Fitting a nanobody to a mixed surface on a STAS/SEC14 domain protein

A surface that mixes oily side chains with polar groups poses a chemical problem: a binder must cover the former without stripping water from the latter and leaving them unpaired. The site studied here, on a STAS/SEC14 domain-containing protein from Flavobacteriales, presented such a mixture across its helices and loops. All structures and outcomes were computed, and no affinity was measured.

The target sequence was: MSNLLTFPFGKVTVHDNYIIVVMNEGIVVTPDFNSVLEDIAKTYFSNKAFVYITHRINSYSVDPNIYFKTSQITNLKGFAVVTGDKLYRDNVALEKTFFSKPFKSFAQLNKAIDWANNLLESN

The starting nanobody was: EVQLVESGGGLVQPGGSLRLSCAASGGTFSTARMGWFRQAPGKEREFVAAIIVSSGRTAYADSVKGRFTISADNSKNTAYLQMNSLKPEDTAVYYCAKSVDVLRIDWGQGTLVTVSS

Folding the sequences together gives this model.
Amino acid sequence: MSNLLTFPFGKVTVHDNYIIVVMNEGIVVTPDFNSVLEDIAKTYFSNKAFVYITHRINSYSVDPNIYFKTSQITNLKGFAVVTGDKLYRDNVALEKTFFSKPFKSFAQLNKAIDWANNLLESN
Amino acid sequence: EVQLVESGGGLVQPGGSLRLSCAASGGTFSTARMGWFRQAPGKEREFVAAIIVSSGRTAYADSVKGRFTISADNSKNTAYLQMNSLKPEDTAVYYCAKSVDVLRIDWGQGTLVTVSS
């Protein structure tokens, strides 16, 4: 059973081993998001690892300074981006360089979920 | 429309230096991620260096750490790549990249760097 959380920036669906984040059209993701993510990590994943999956359906901007803070969340073990065919490897190439934990892009959500589960099994 | 114009490529001897420039026009520069990638003949494009313009935070490929320095000048909307201690394996077309929106990355046309004795 997954939990759906709704915020001004978008929606977060919490699963056993991962979260799926869909950001709203036109927002700027700011440091406020890190506080929300830290609360989710603490509330739903207290004593276990998880993977952050962002499903990029909408156009939005990220303050890139948040990547460092996101990397510091101890039980966050990886970051997956689901972008579809137009937005695959090249589009995330710059973001990947600022994230210090496993970071991978996918065309399909089910592939990102498979990757997340495999990543956590090996740790 | 975002346009990226690279300059500064050329022929240089091993151990030499070059400075690449990437002049950006259109769109926002101050909140951008700027980067350099390179592609040698027969190889895939590979990451070289990146900078977050607003904070100055940088990242480098292991193969260039200590030799290359990326910087940005917000007043000129320009990113730079200072390449020192160049080696023959640095020979490639160097591409500037810019990203602000998560659904978009813009590329320049490339500038050729040849390191040869």

Residues were numbered sequentially along each chain, without an antibody numbering scheme. Every mutation was made in the binder, and each variant was compared with its parent, the best design so far.

The first variant, p.Ala50Leu/p.Ala59Ser/p.Leu103Ile, changed two CDR2 alanines lying against target Phe98 and a CDR3 leucine touching target Asn58 and Ser59. Predicted affinity fell sharply, and no reliable complex emerged. Crowding around Phe98 was plausible, although no mutation was isolated.

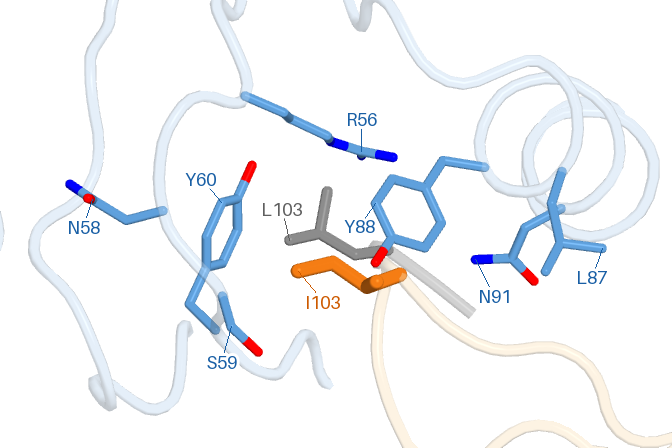
The p.Leu103Ile site, with the old side chain gray, the new one orange, and target residues including Asn58 and Ser59 blue. Only one of the repeated predictions is pictured each time, with dashes for its possible hydrogen bonds; the text follows the consensus of the predictions, so the two can differ.

In p.Ile52Phe/p.Leu103His, the same leucine changed alongside a CDR2 isoleucine resting on target Pro64 and Phe98. The pair was expected to hurt greatly. The binder could not be placed with confidence; perhaps a ring at position 52 was too bulky.

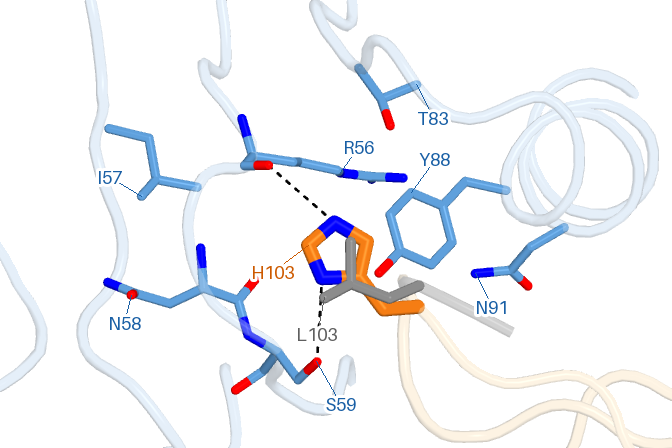
The p.Leu103His site near target Asn58 and Ser59.

Mutation p.Val102Ile enlarged a CDR3 valine that contacted target Arg56 and Tyr60 and made backbone hydrogen bonds to Tyr60 and Asn91. Predicted affinity fell. The new contacts were uncertain, but the cost of one extra carbon suggested a tight fit.

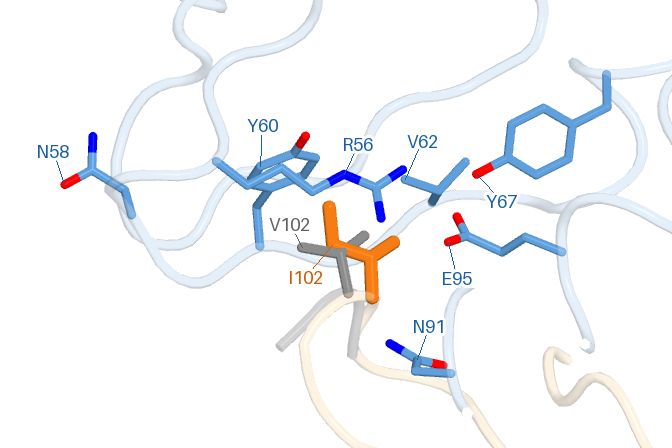
The p.Val102Ile site near target Arg56, Tyr60 and Asn91.

With p.Ile105Arg, a charge replaced a CDR3 side chain lying on target Asp90, Asn91 and Leu94. This was expected to hurt, and it yielded no dependable structure. Covering Leu94 may have mattered more than offering Asp90 an opposite charge.

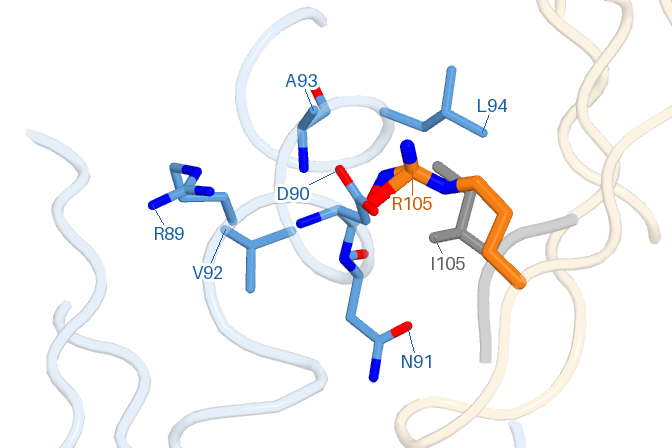
The p.Ile105Arg site near target Asp90, Asn91 and Leu94.

In CDR1, p.Arg33Met replaced an arginine that hydrogen-bonded to the backbone of target Val62 and touched Pro64, Leu94, Glu95 and Phe98. Predicted affinity rose, and this variant became the parent. Methionine lost the hydrogen bond but kept the packing, probably sparing the cost of burying a charge in a largely nonpolar patch.

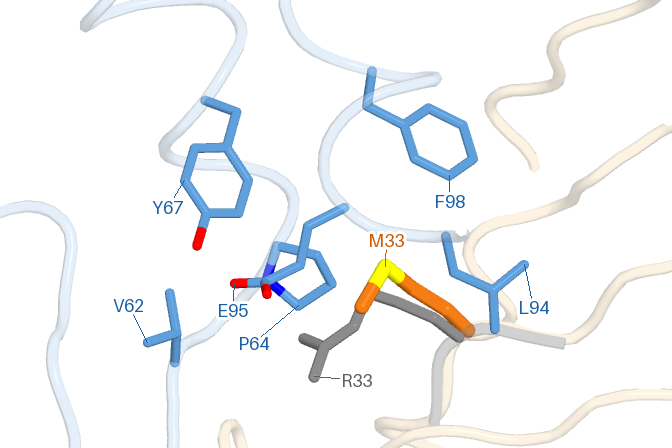
The p.Arg33Met site among target Pro64, Leu94, Glu95 and Phe98.

Variant p.Thr31Asn/p.Leu103Arg altered a CDR1 threonine grazing target Pro64 and the leucine now resting on target Ser59. Predicted affinity held steady, and the parent stayed. Both replacements kept much the same contacts, apparently adding little.

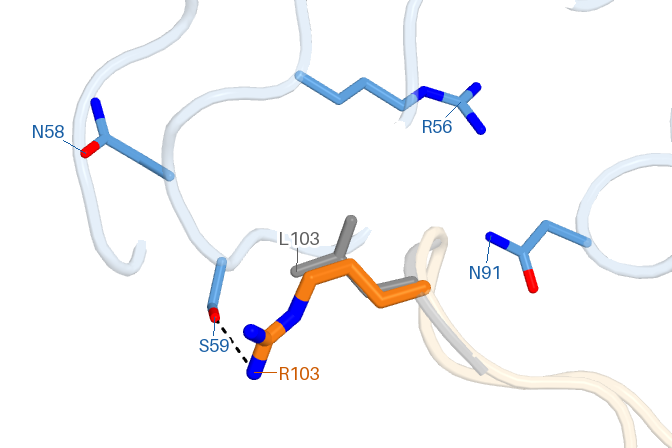
The p.Leu103Arg site near target Ser59.

Next, p.Met33Ile/p.Leu103Asp changed the methionine on the nonpolar patch and the leucine on target Ser59. No appreciable effect on binding was predicted. Ile33 preserved the packing, while Asp103 formed a salt bridge with target Arg56. Hydrogen bonds lost by binder Asp101 and Val102 may have offset that gain.

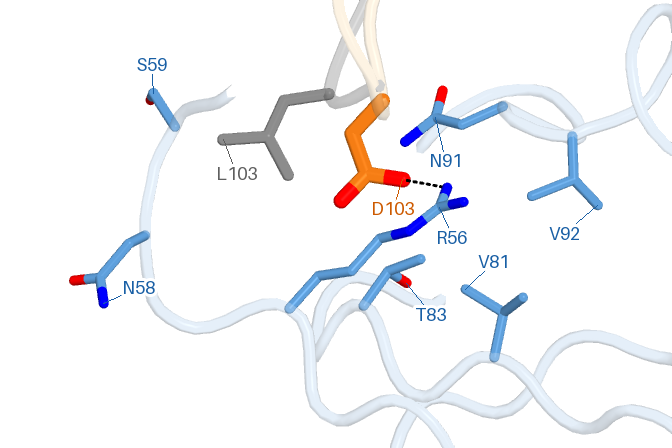
The p.Leu103Asp site near target Arg56 and Thr83.

Variant p.Met33Ile/p.Ala97Ser paired the same patch mutation with a change to a CDR3 alanine that scarcely reached target Leu94. Predicted affinity fell. Ile33 lacked the contact with target Glu95, and Ser97 remained peripheral. The earlier tolerance of isoleucine cast suspicion on serine, without proving it responsible.

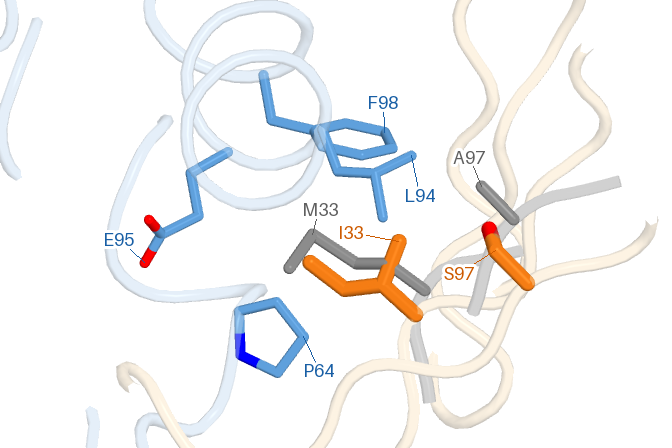
The p.Met33Ile/p.Ala97Ser sites near target Pro64, Leu94 and Phe98.

Tested alone, p.Leu103Arg again replaced the leucine on target Ser59. It was expected neither to help nor to hurt. Arginine hydrogen-bonded to that serine while binder Asp101 ceased to, suggesting a roughly even exchange.

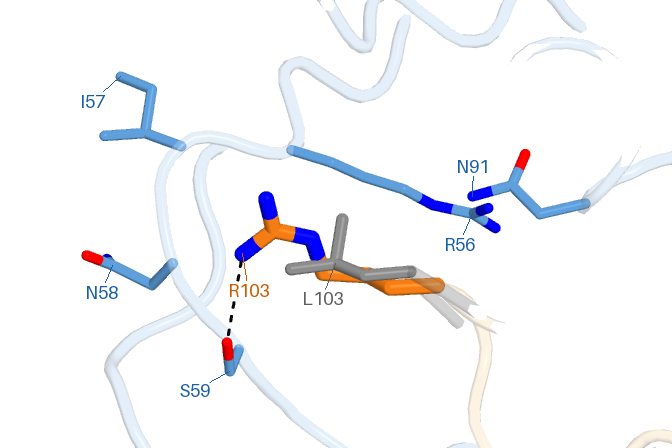
The p.Leu103Arg site near target Ser59 and Asn91.

In p.Met33Arg/p.Ile52Tyr, both outgoing residues lay against target Pro64 and Phe98. Predicted affinity fell steeply. Arg33 formed a salt bridge with target Glu95, but the binder shifted, and its Ser54 and Ser55 lost their hydrogen bonds to target Asn65. The restored charge, the larger ring or both probably disturbed the fit.

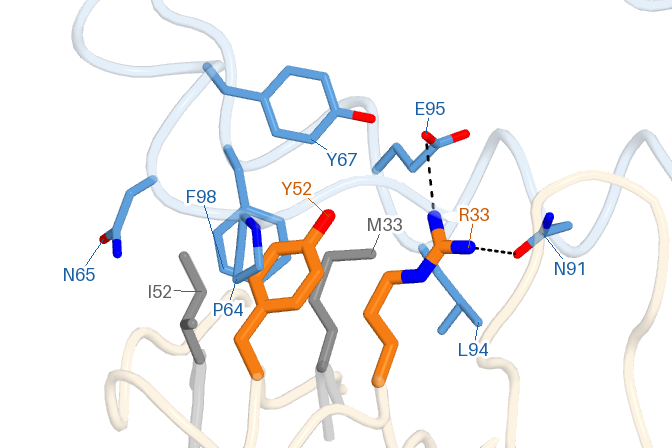
The p.Met33Arg/p.Ile52Tyr sites near target Pro64, Asn65, Glu95 and Phe98.

Within CDR3, p.Ser99Leu/p.Leu103Arg replaced a serine just brushing target Leu94 and the leucine on target Ser59. The combination was expected to help and was carried forward. Leu99 packed against target Asn91, while Arg103 reached target Tyr88 and hydrogen-bonded to the backbone of Arg56 and Ile57. Since arginine alone had been neutral, leucine seemed decisive, either by filling space or by helping to position the arginine.

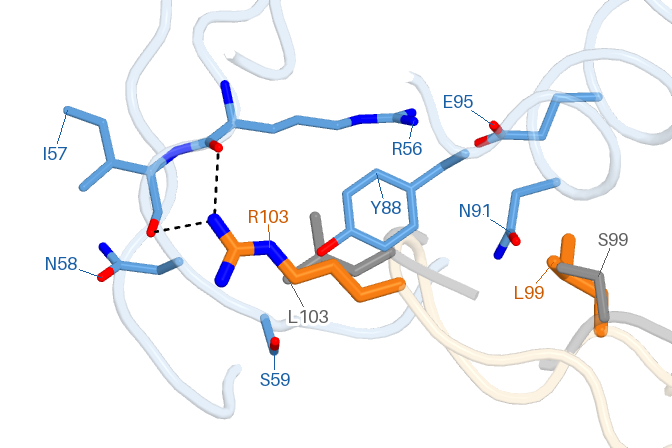
The p.Ser99Leu/p.Leu103Arg sites near target Arg56, Ile57, Tyr88 and Asn91.

Variant p.Thr31Asn/p.Val100Ala changed residues that only skimmed target Pro64 and Ser61, respectively. Predicted affinity rose, giving a new parent. Both positions remained marginal, with Asn31 near target Asp63, Pro64 and Asn65, although binder Leu99 gained contact with target Leu94. These contacts did not clearly explain the improvement.

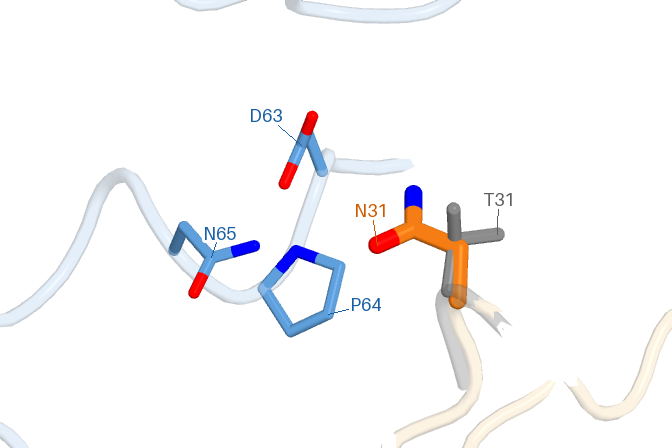
The p.Thr31Asn site beside target Asp63, Pro64 and Asn65.

In p.Arg57Asn/p.Val102Tyr/p.Arg103Leu, the old residues were a CDR2 arginine on target Phe68 and Phe98, the valine paired with target Tyr60, and the arginine bonded to the target loop backbone. Together the mutations were expected to hurt. Asn57 hardly reached Phe98, Tyr102 lost the backbone pairing, and Leu103 could not replace arginine's hydrogen bonds. Any of these losses could have contributed.

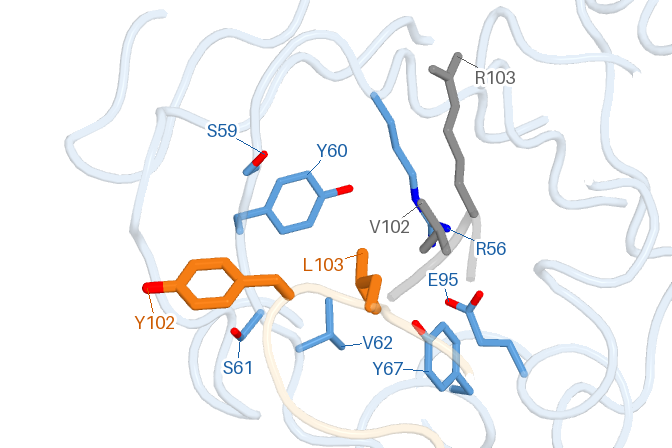
The p.Val102Tyr/p.Arg103Leu sites near target Arg56, Tyr60 and Ser61, with the old binder overlaid on the new pose.

Variant p.Arg57Lys/p.Ala59Gly/p.Asp101Thr changed that CDR2 arginine, an alanine on target Thr97 and Phe98, and a CDR3 aspartate whose backbone bonded to target Asn91. Predicted affinity rose, and all three were retained. Thr101 added a hydrogen bond to target Ser59 and packing against Tyr60, Lys57 still touched Phe98, and Gly59 made little contact. Threonine's hydroxyl and methyl groups plausibly suited this mixed loop, but its contribution was not isolated.

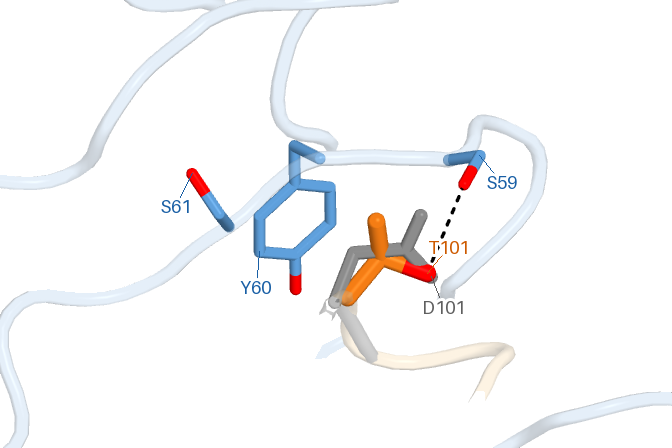
The p.Asp101Thr site beside target Ser59, Tyr60 and Ser61.

Mutation p.Arg104His replaced a CDR3 residue at the fringe of target Asn91. Predicted affinity was essentially unchanged, and arginine was kept. Histidine was equally peripheral, suggesting little role for this side chain at the interface.

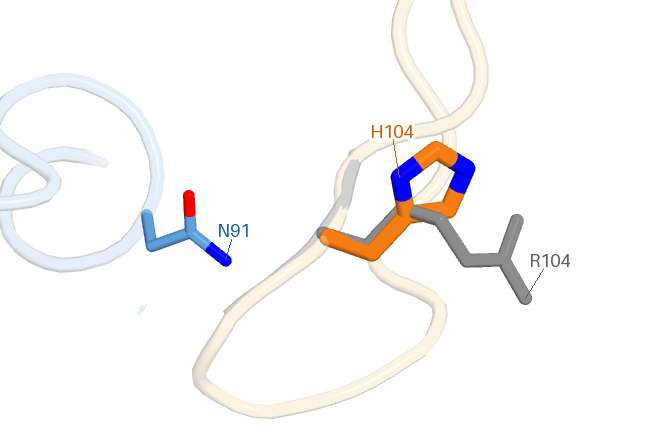
The p.Arg104His site near target Asn91.

With p.Gly59Lys/p.Arg103Gly, a side chain was added near target Thr97 and Phe98, and the one bonded to target Arg56 and Ile57 was removed. A large fall in predicted affinity followed. Lys59 touched Phe98, Gly103 made only a backbone bond to target Asn91, and binder Asn31 lost the hydrogen bonds it had by then formed with target Asp63 and Asn65. Both crowding and the loss of an anchor were possible causes.

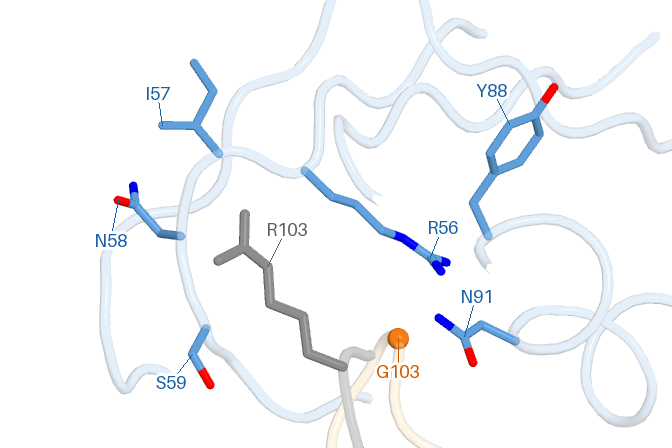
The p.Arg103Gly site near target Arg56, Ile57 and Tyr88.

Variant p.Gly35Ser/p.Ile51Tyr/p.Gly59Leu enlarged residues with only glancing contacts, the first with target Leu94 and the others around Phe98. It was expected to hurt severely. Leu59 lay against target Thr97 and Phe98, Ser35 stayed marginal, Tyr51 made no stable contact, and binder Asn31 again lost its hydrogen bonds. The added bulk may have altered how the loops sat.

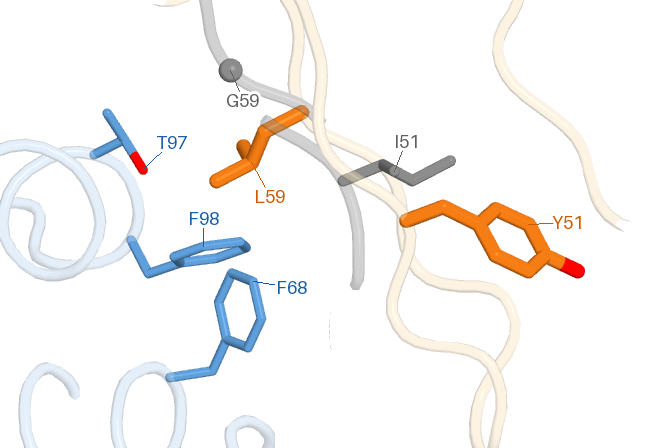
The p.Ile51Tyr/p.Gly59Leu sites with target Phe68, Thr97 and Phe98.

The best design overall was p.Thr31Asn/p.Arg33Met/p.Arg57Lys/p.Ala59Gly/p.Ser99Leu/p.Val100Ala/p.Asp101Thr/p.Leu103Arg. Its predicted affinity was far above that of the starting nanobody, and its interface was modelled with confidence.

Its sequence was: EVQLVESGGGLVQPGGSLRLSCAASGGTFSNAMMGWFRQAPGKEREFVAAIIVSSGKTGYADSVKGRFTISADNSKNTAYLQMNSLKPEDTAVYYCAKLATVRRIDWGQGTLVTVSS

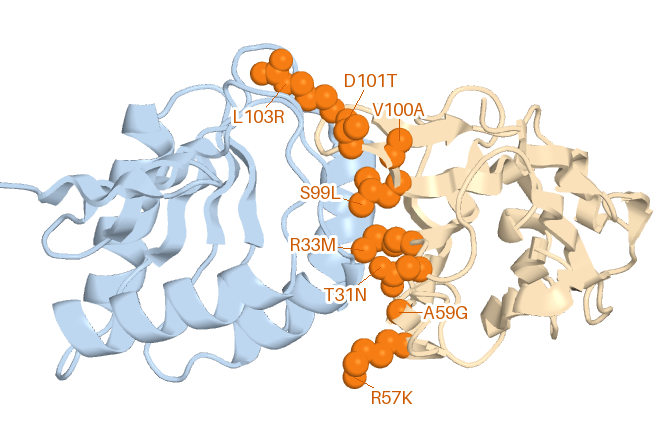
The whole final complex, with the target pale blue, the binder pale orange, and side chains differing from the start as orange spheres.

Taken together, the predictions favored nonpolar cover for target Pro64, Leu94 and Phe98. On the binder this came from methionine at position 33 (or possibly isoleucine), Ala50, Ile52, Leu99 and Ile105, supported by framework Phe37 and Phe47. Along the target loop from Arg56 to Tyr60, they favored a compact valine at binder position 102, paired backbone to backbone with Tyr60, between a small neutral hydrogen-bonding residue at 101 and a long donor at 103. That arginine featured in a gain only alongside Leu99. Polar partners completed the interface: binder Asn31 met target Asp63 and Asn65, binder Ser54 met Asn65, and framework Arg45 formed a salt bridge with target Asp90.

The predictions disfavored arginine at binder positions 33 and 105 and enlargement of Val102. Less certainly, because these mutations came in combinations, they also disfavored aromatic rings at 52, anything larger than alanine at 59, and removal of the side chain at 103. A new salt bridge was no guarantee of a predicted gain; the favored pattern was close nonpolar packing bordered by well-placed hydrogen bonds.